# Side-chain requirements of a nanobody directed at a DUF4164 protein

The target was a bacterial protein of the DUF4164 family, possibly represented here by a single domain. The site lay on a helical surface where acidic side chains bordered a patch of histidines and nonpolar residues.

Target sequence: MGRTLIERRLRDVSDRLKAVARDLAVAEEQLAHFADDADEARLRALVSETPGAEQAHREAQRHAEAMRRHRDELVAEVRQLEAAQDDLLDRLVAAGT

Starting nanobody (VHH) sequence: EVQLVESGGGLVQPGGSLRLSCAASGFTIDSRYIIGWVRRAPGKGEELVAYIFPPIGITWYADSVKGRFTISADISKNTAYLQMNSLRVEDTAVYYCARVLLRRRSGVTFDYWGQGTLVTVSS

Co-folded model of the target and the binder:
Amino acid sequence: MGRTLIERRLRDVSDRLKAVARDLAVAEEQLAHFADDADEARLRALVSETPGAEQAHREAQRHAEAMRRHRDELVAEVRQLEAAQDDLLDRLVAAGT
Amino acid sequence: EVQLVESGGGLVQPGGSLRLSCAASGFTIDSRYIIGWVRRAPGKGEELVAYIFPPIGITWYADSVKGRFTISADISKNTAYLQMNSLRVEDTAVYYCARVLLRRRSGVTFDYWGQGTLVTVSS
Repeated sequence: MGRTLIERRLRDVSDRLKAVARDLAVAEEQLAHFADDADEARLRALVSETPGAEQAHREAQRHAEAMRRHRDELVAEVRQLEAAQDDLLDRLVAAGT
Repeated sequence: EVQLVESGGGLVQPGGSLRLSCAASGFTIDSRYIIGWVRRAPGKGEELVAYIFPPIGITWYADSVKGRFTISADISKNTAYLQMNSLRVEDTAVYYCARVLLRRRSGVTFDYWGQGTLVTVSS
């Protein structure tokens, strides 16, 4: 693999990493929103003890869990891209020696 | 540039149905953004009616419309829809598509709006 190809791939990975990092920052704020809603619904269900309040709690909990999975996938993608970036940097240094 | 263009409003009798469309450009709706519908009745403030987060399919509805309205998205057309069934006179409003930002402590803000489409429910 030539130096020019390594440099092109490194730019592509770095650009993707920036995009995913921005998505992760937004997902963190959204997760905090859904987590707050789930906590409020939990407390309301404890106080009212009605089927409607319990249903609202379960729905809010499902949304927070789905958003957490989405956030965790973005974290994993960041880690994969960082590893790919490290590997490409190592190859670039080796190609220059 | 980000644009949201609503269509599908009109005059309908109580109990009728309408489907609103929101065509997005300048961003993809299958991304980090939430798309929502906000309505304003004459002389009243804004009400967030529904939103969708297309990447994972989360939907939310205000109590005033739950069970009657359905929000959806067609990623291939970069378009969100609001299916409004069992319409009532109190649903009369200008409906805006908006890009929604959800924040901690139940914060909700909007960074882009469409021009609105009028829905009139009258017998």

All structures and outcomes were computed rather than measured, and real binding may differ. Residues were numbered sequentially along each chain, without an antibody numbering scheme.

The starting binder used all three complementarity-determining regions (CDRs). In CDR1, Arg32 lay against target Asp23 and Val26, and Ile34 against target Gln30. In CDR2, Phe53, Ile56 and Ile58 together covered target Phe34, His63, Ala66, Met67 and His70. In CDR3, Leu102 rested on target His33 and Phe34, while Arg103, Arg104 and Arg105 ran along the target helix from Glu29 to Asp36. Each candidate was made by mutating the best design so far and was compared with it.

## The arginines of CDR1 and CDR3 and their surroundings

Predicted binding affinity following p.Arg32Pro/p.Phe53Tyr/p.Arg105Gly turned out lower. Binder Pro32 still lay against target Asp23 and Val26 but could not form the salt bridge to Asp23, and binder Gly105 gave up the backbone hydrogen bond to target Asp36. Binder Arg104 also lost its salt bridge to target Glu29. These losses may have outweighed a new hydrogen bond from binder Tyr53 to target His70.

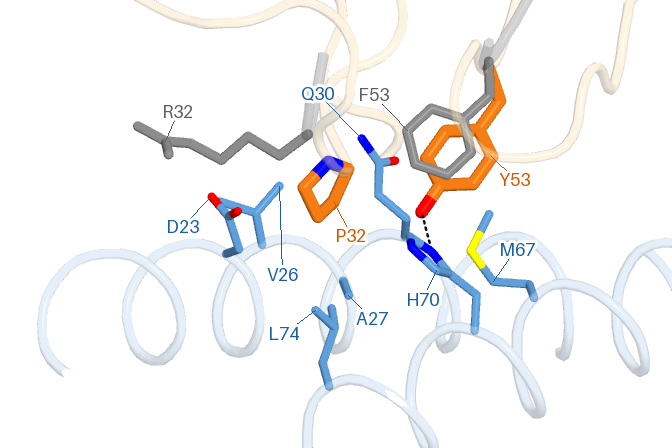
Binder p.Arg32Pro/p.Phe53Tyr near target Asp23, Val26, Gln30, Met67 and His70, with old side chains in gray, new ones in orange and target residues in blue. Here and below, any dashes link polar atoms that lie close in one sampled model; the text counts only contacts that most of the models share.

Probably, p.Arg103Asn/p.Arg104Asn left the nanobody binding less tightly, according to the prediction. Binder Arg103 had made a backbone hydrogen bond to target His33, while binder Arg104 had paired with target Glu29 and leaned on Ala32. The candidate could not be placed reliably, so its contacts were unknown, but short, neutral asparagines plausibly suited this acidic stretch less well.

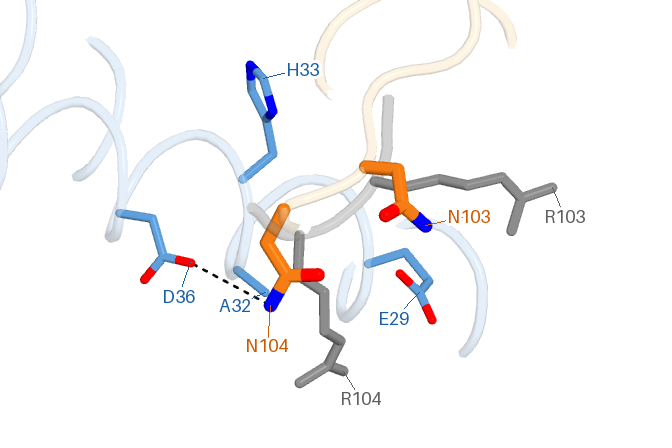
Binder p.Arg103Asn/p.Arg104Asn with target Glu29, Ala32, His33 and Asp36.

The p.Ser106Arg/p.Phe110Tyr variant was expected to bind about as well as the best design so far. Where serine had only grazed the surface, binder Arg106 lay along target Asp36 and Glu40 and formed a salt bridge with Asp37. It also approached target Arg44, whose like charge may have offset the gain. Binder position 110 made no lasting contact in either form, and neither mutation was kept.

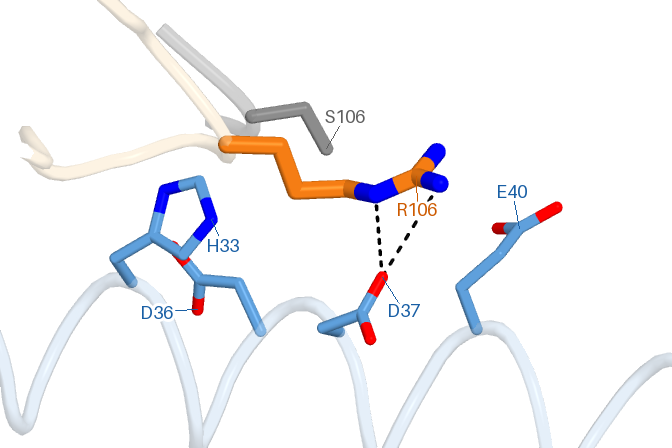
Binder p.Ser106Arg with target His33, Asp36, Asp37 and Glu40.

## CDR2 and the nonpolar patch

The next candidate carried p.Ile58Asn/p.Arg105Asn, which greatly worsened predicted binding. Binder Ile58 had covered target Phe34 and His63, and binder Arg105 had made a backbone hydrogen bond to target Asp36. No dependable arrangement emerged for the new complex. Either a polar amide facing an aromatic surface or the loss of positive charge near an aspartate could have been responsible.

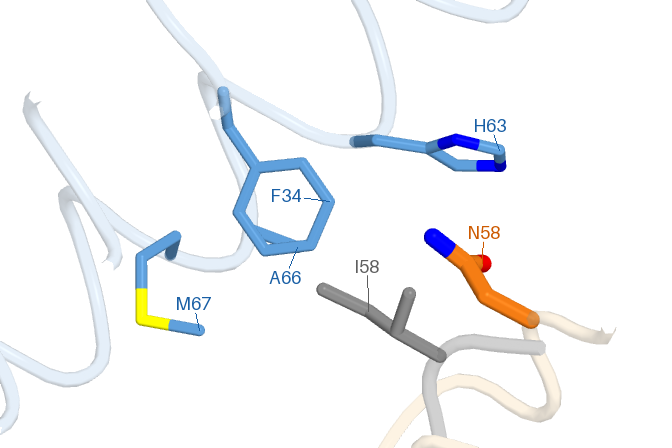
Binder p.Ile58Asn with target Phe34, His63, Ala66 and Met67.

For the p.Phe53Tyr/p.Pro55Arg/p.Arg103Ser variant, the computed strength of binding grew substantially. Binder Tyr53 stayed on target Met67 but exchanged contact with His70 for packing and a hydrogen bond at Gln30, a combination suited to a ring bearing a hydroxyl. Binder Arg55, like the proline before it, only brushed target His70, and binder Ser103 lost the backbone hydrogen bond to target His33. Meanwhile, binder Arg104 switched its salt bridge from target Glu29 to Asp36. The tyrosine could not be credited alone, having arrived with other mutations and appeared earlier in a poorer candidate. All three mutations were carried forward in the new best design so far.

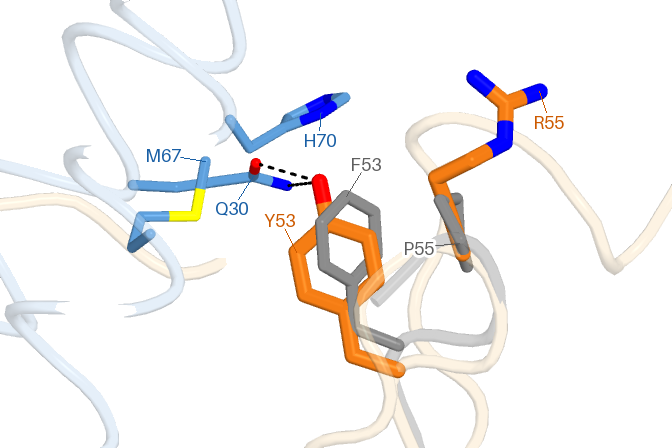
Binder p.Phe53Tyr/p.Pro55Arg with target Gln30, Met67 and His70.

The complex between the target and the binder bearing p.Arg55Pro/p.Ile56Val/p.Ser106Arg was predicted to be much looser. Binder Val56 retained the isoleucine's contacts with target Met67 and His70 and added Ala66. Binder position 55 remained peripheral, and this time Arg106 found no steady partner. The contacts did not explain so large a decline.

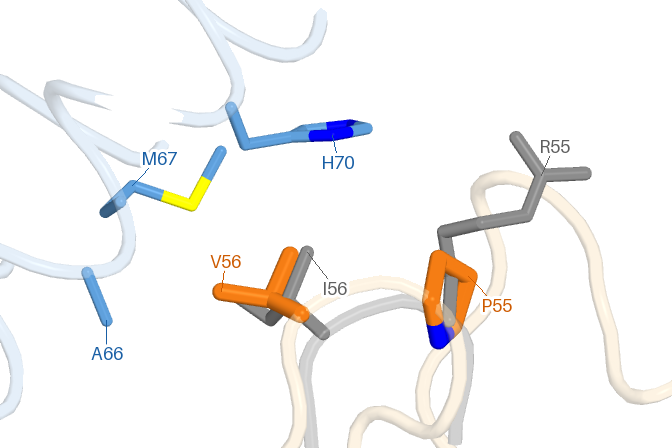
Binder p.Arg55Pro/p.Ile56Val with target Ala66, Met67 and His70.

Modelled affinity following p.Ile56Met/p.Leu102Arg turned out far lower. Binder Ile56 had sat on target Met67 and His70, and binder Leu102 on target His33 and Phe34, but the position of the mutated nanobody was uncertain. A more flexible methionine and a charged arginine may have been poor substitutes for compact, branched hydrocarbon side chains.

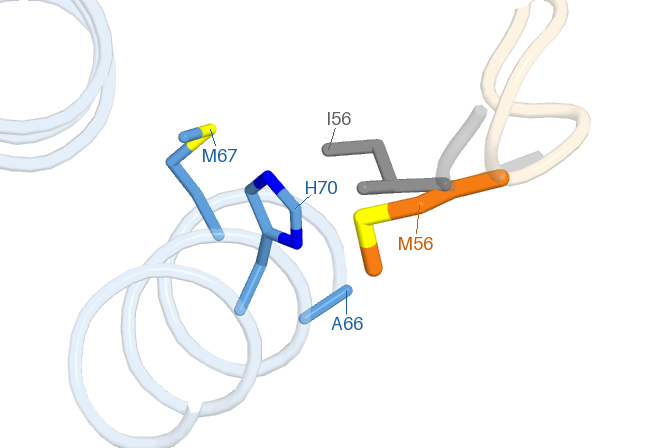
Binder p.Ile56Met, overlaid on the earlier design's pose, with target Ala66, Met67 and His70.

## CDR1 and the neighbouring loops

In the model, p.Arg32Tyr/p.Ile34Tyr/p.Leu102Asn probably left the nanobody binding much less tightly. It moved to another part of the target, with binder Tyr32 against target Arg3, Leu92, Ala95 and Gly96, and binder Tyr34 against target Leu89, Leu92 and Val93. Binder Asn102 made only glancing contact. Removing both the charge that paired with target Asp23 and the leucine over target His33 and Phe34 may have undermined the original placement.

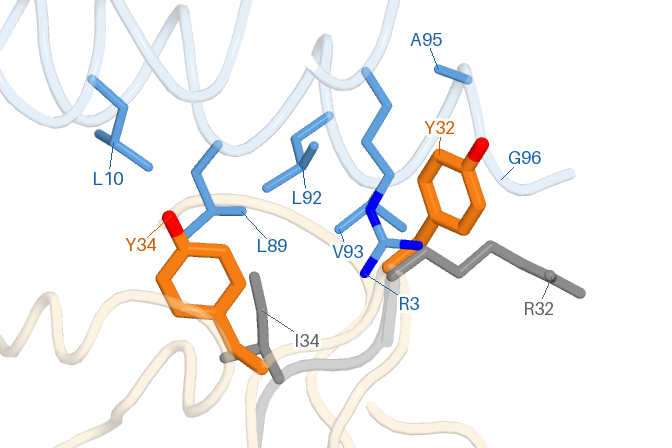
Binder p.Arg32Tyr/p.Ile34Tyr with target Arg3, Leu89, Leu92 and Val93, the earlier binder being overlaid on the candidate's pose.

The p.Ile34Ser/p.Ile58Tyr variant was expected to bind far less tightly than the best design so far. Binder Ile34 had by now been making only slight contact with target Gln30, whereas binder Ile58 had remained seated on target Phe34 and His63. The candidate had no well-defined placement. Tyrosine may have been too bulky for that seat, or serine may have deprived the nearby loops of support.

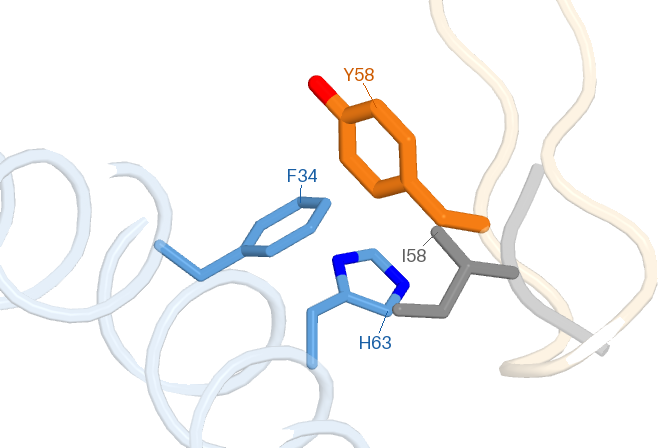
Binder p.Ile58Tyr with target Phe34 and His63.

Next came p.Tyr51Gly/p.Arg55Phe/p.Ser103Tyr, which sharply worsened computed binding. The original side chains had all merely skirted the site. The nanobody now adopted a different pose, with its Phe55 on target Glu7 and its Tyr103 hydrogen-bonded to target Asp86 and resting against Leu89, Asp90 and Val93. The new aromatic rings may have favored this other surface, while glycine may have loosened CDR2.

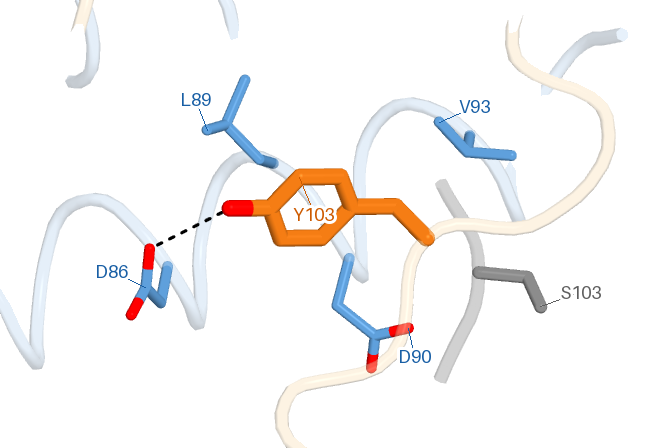
Binder p.Ser103Tyr with target Asp86, Leu89, Asp90 and Val93, the earlier binder being overlaid on the candidate's pose.

For the p.Arg32Tyr/p.Arg55Tyr/p.Arg104Val variant, the predicted strength of binding shrank drastically. Binder Arg32 and Arg104 had formed salt bridges with target Asp23 and Asp36, respectively, which neutral replacements could not reproduce. No trustworthy structure of the complex was obtained, but the result was consistent with a need for positive charge opposite these acids.

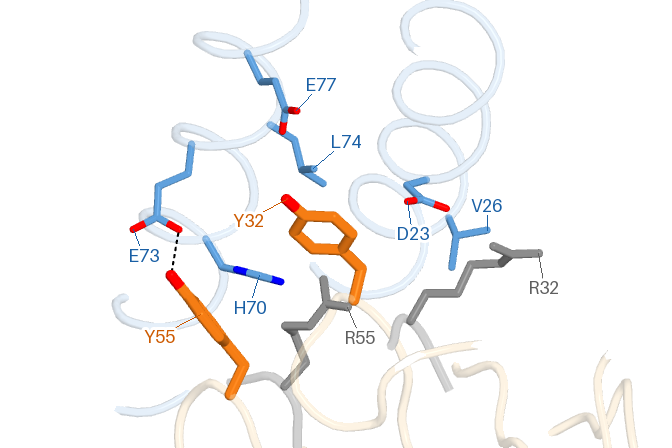
Binder p.Arg32Tyr/p.Arg55Tyr with target Asp23, Val26, His70 and Glu73.

## The helix from Gln30 to Glu40 of the target

The modelled complex with the binder bearing p.Tyr53Asn/p.Pro54Leu/p.Val108Ile was likely looser. Binder Asn53 preserved the hydrogen bond to target Gln30 but lost the ring's packing against Gln30 and Met67, suggesting that the bond alone was insufficient. Binder Leu54 made no steady contact, although replacing proline could have altered the loop. New packing of binder Ile108 on target His33, and of binder Ile56 on target Ala66, apparently did not compensate.

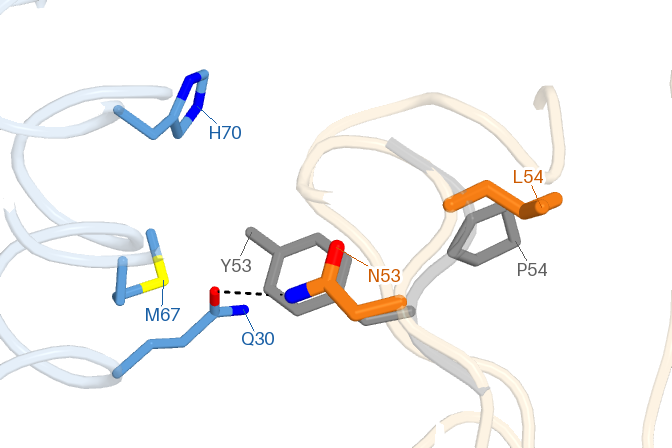
Binder p.Tyr53Asn/p.Pro54Leu with target Gln30, Met67 and His70.

Predicted affinity following p.Ser106Arg/p.Gly107Arg turned out higher. Unlike the unengaged serine, binder Arg106 stretched across target Asp36, Asp37 and Glu40 and formed a salt bridge with Asp37, despite the nearby target Arg44. Binder Arg107 made a backbone hydrogen bond to target His33, which glycine had only grazed. Further backbone hydrogen bonds joined binder Ser103 to target His33 and binder Arg104 to target Glu29, although Arg104 released target Asp36. Binder Ile56 exchanged target Met67 for Ala66. Because Arg106 had appeared before without a net gain, the benefit probably depended on Arg107 or on the surrounding sequence. Both mutations were retained in the new best design so far.

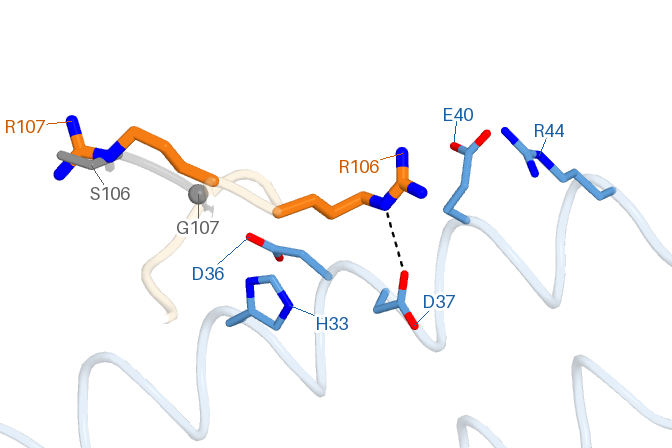
Binder p.Ser106Arg/p.Gly107Arg with target His33, Asp36, Asp37, Glu40 and Arg44, the earlier binder being overlaid on the candidate's pose.

By prediction, p.Ile58Phe/p.Arg104His left the nanobody binding far less tightly. Binder Arg104 had held target Glu29 through a salt bridge and a backbone hydrogen bond, and binder Ile58 had fitted against target Phe34 and His63. The new contacts could not be assigned with confidence. Histidine, shorter and mostly neutral, was unlikely to sustain the ion pair, and phenylalanine may have fitted poorly despite being hydrophobic.

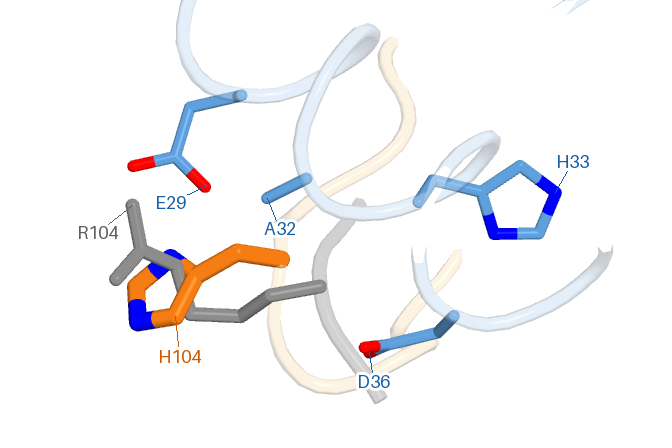
Binder p.Arg104His with target Glu29, Ala32, His33 and Asp36.

The p.Tyr51Ile/p.Leu102Tyr/p.Arg106Ile variant was expected to bind much more weakly than the best design so far. Its orientation on the target was unresolved. Binder Tyr51 had scarcely reached target Phe34, so the more evident risks were crowding of target His33 and Phe34 by binder Tyr102, and the inability of binder Ile106 to pair with target Asp37.

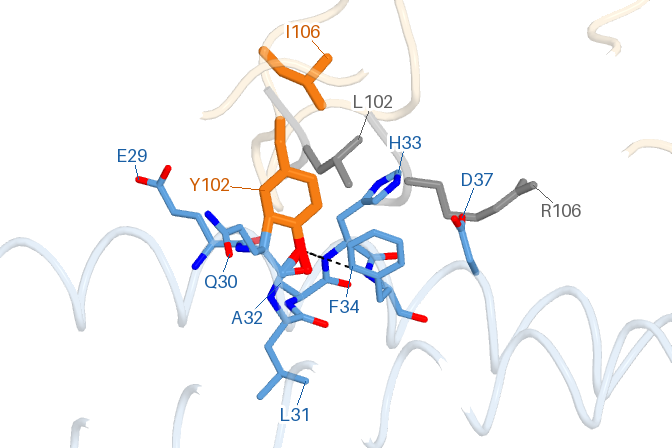
Binder p.Leu102Tyr/p.Arg106Ile with target Gln30, His33, Phe34 and Asp37.

Another candidate carried p.Tyr53His/p.Ile58Ser/p.Ser103Lys, which greatly worsened modelled binding. Binder His53 kept the hydrogen bond to target Gln30 but lost the packing on Gln30 and Met67. Binder Ser58 stayed against target His63 and hydrogen-bonded to it, yet no longer reached Phe34. Binder Lys103 preserved the backbone hydrogen bond to target His33. Since these polar contacts survived, reduced packing by CDR2 was the likeliest explanation.

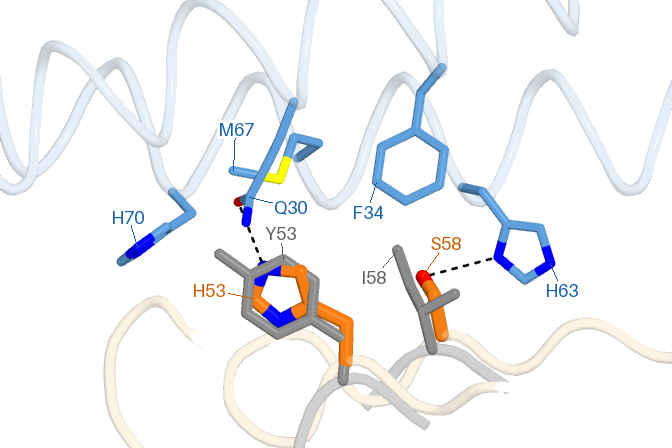
Binder p.Tyr53His/p.Ile58Ser with target Gln30, Phe34, His63 and Met67.

## The interface as a whole

The best design overall carried p.Phe53Tyr/p.Pro55Arg/p.Arg103Ser/p.Ser106Arg/p.Gly107Arg. It was predicted to bind far better than the starting nanobody, and its interface was modelled with confidence.

Final sequence: EVQLVESGGGLVQPGGSLRLSCAASGFTIDSRYIIGWVRRAPGKGEELVAYIYPRIGITWYADSVKGRFTISADISKNTAYLQMNSLRVEDTAVYYCARVLLSRRRRVTFDYWGQGTLVTVSS

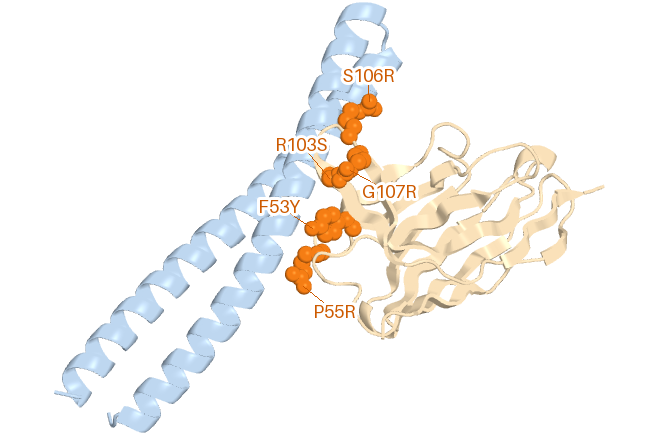
The whole final complex, with the target in pale blue, the binder in pale orange and side chains that differ from the start as orange spheres.

The predictions favored a closely fitted nonpolar centre flanked by positive charge, although every preference was inferred from mutations made in combination. At the centre, they favored branched aliphatic side chains on the binder: Ile56 against target Ala66 and His70, Ile58 against target Phe34 and His63, and Leu102 against target His33 and Phe34. At binder position 53, they favored a tyrosine that both covered target Met67 and hydrogen-bonded to Gln30.

Along the acidic helix, they favored binder Arg32, Arg104 and Arg106, paired with target Asp23, Glu29 and Asp37, respectively. Backbone hydrogen bonds from binder positions 103 and 107 to target His33, and from binder position 105 to target Asp36, completed the CDR3 contact. Side-chain requirements were less clear at those positions and at binder Arg55.

The predictions argued against combinations that removed the salt-bridging arginines, put polar or aromatic residues at binder positions 58 or 102, replaced binder Ile56, or kept the hydrogen bond at binder position 53 while sacrificing its packing.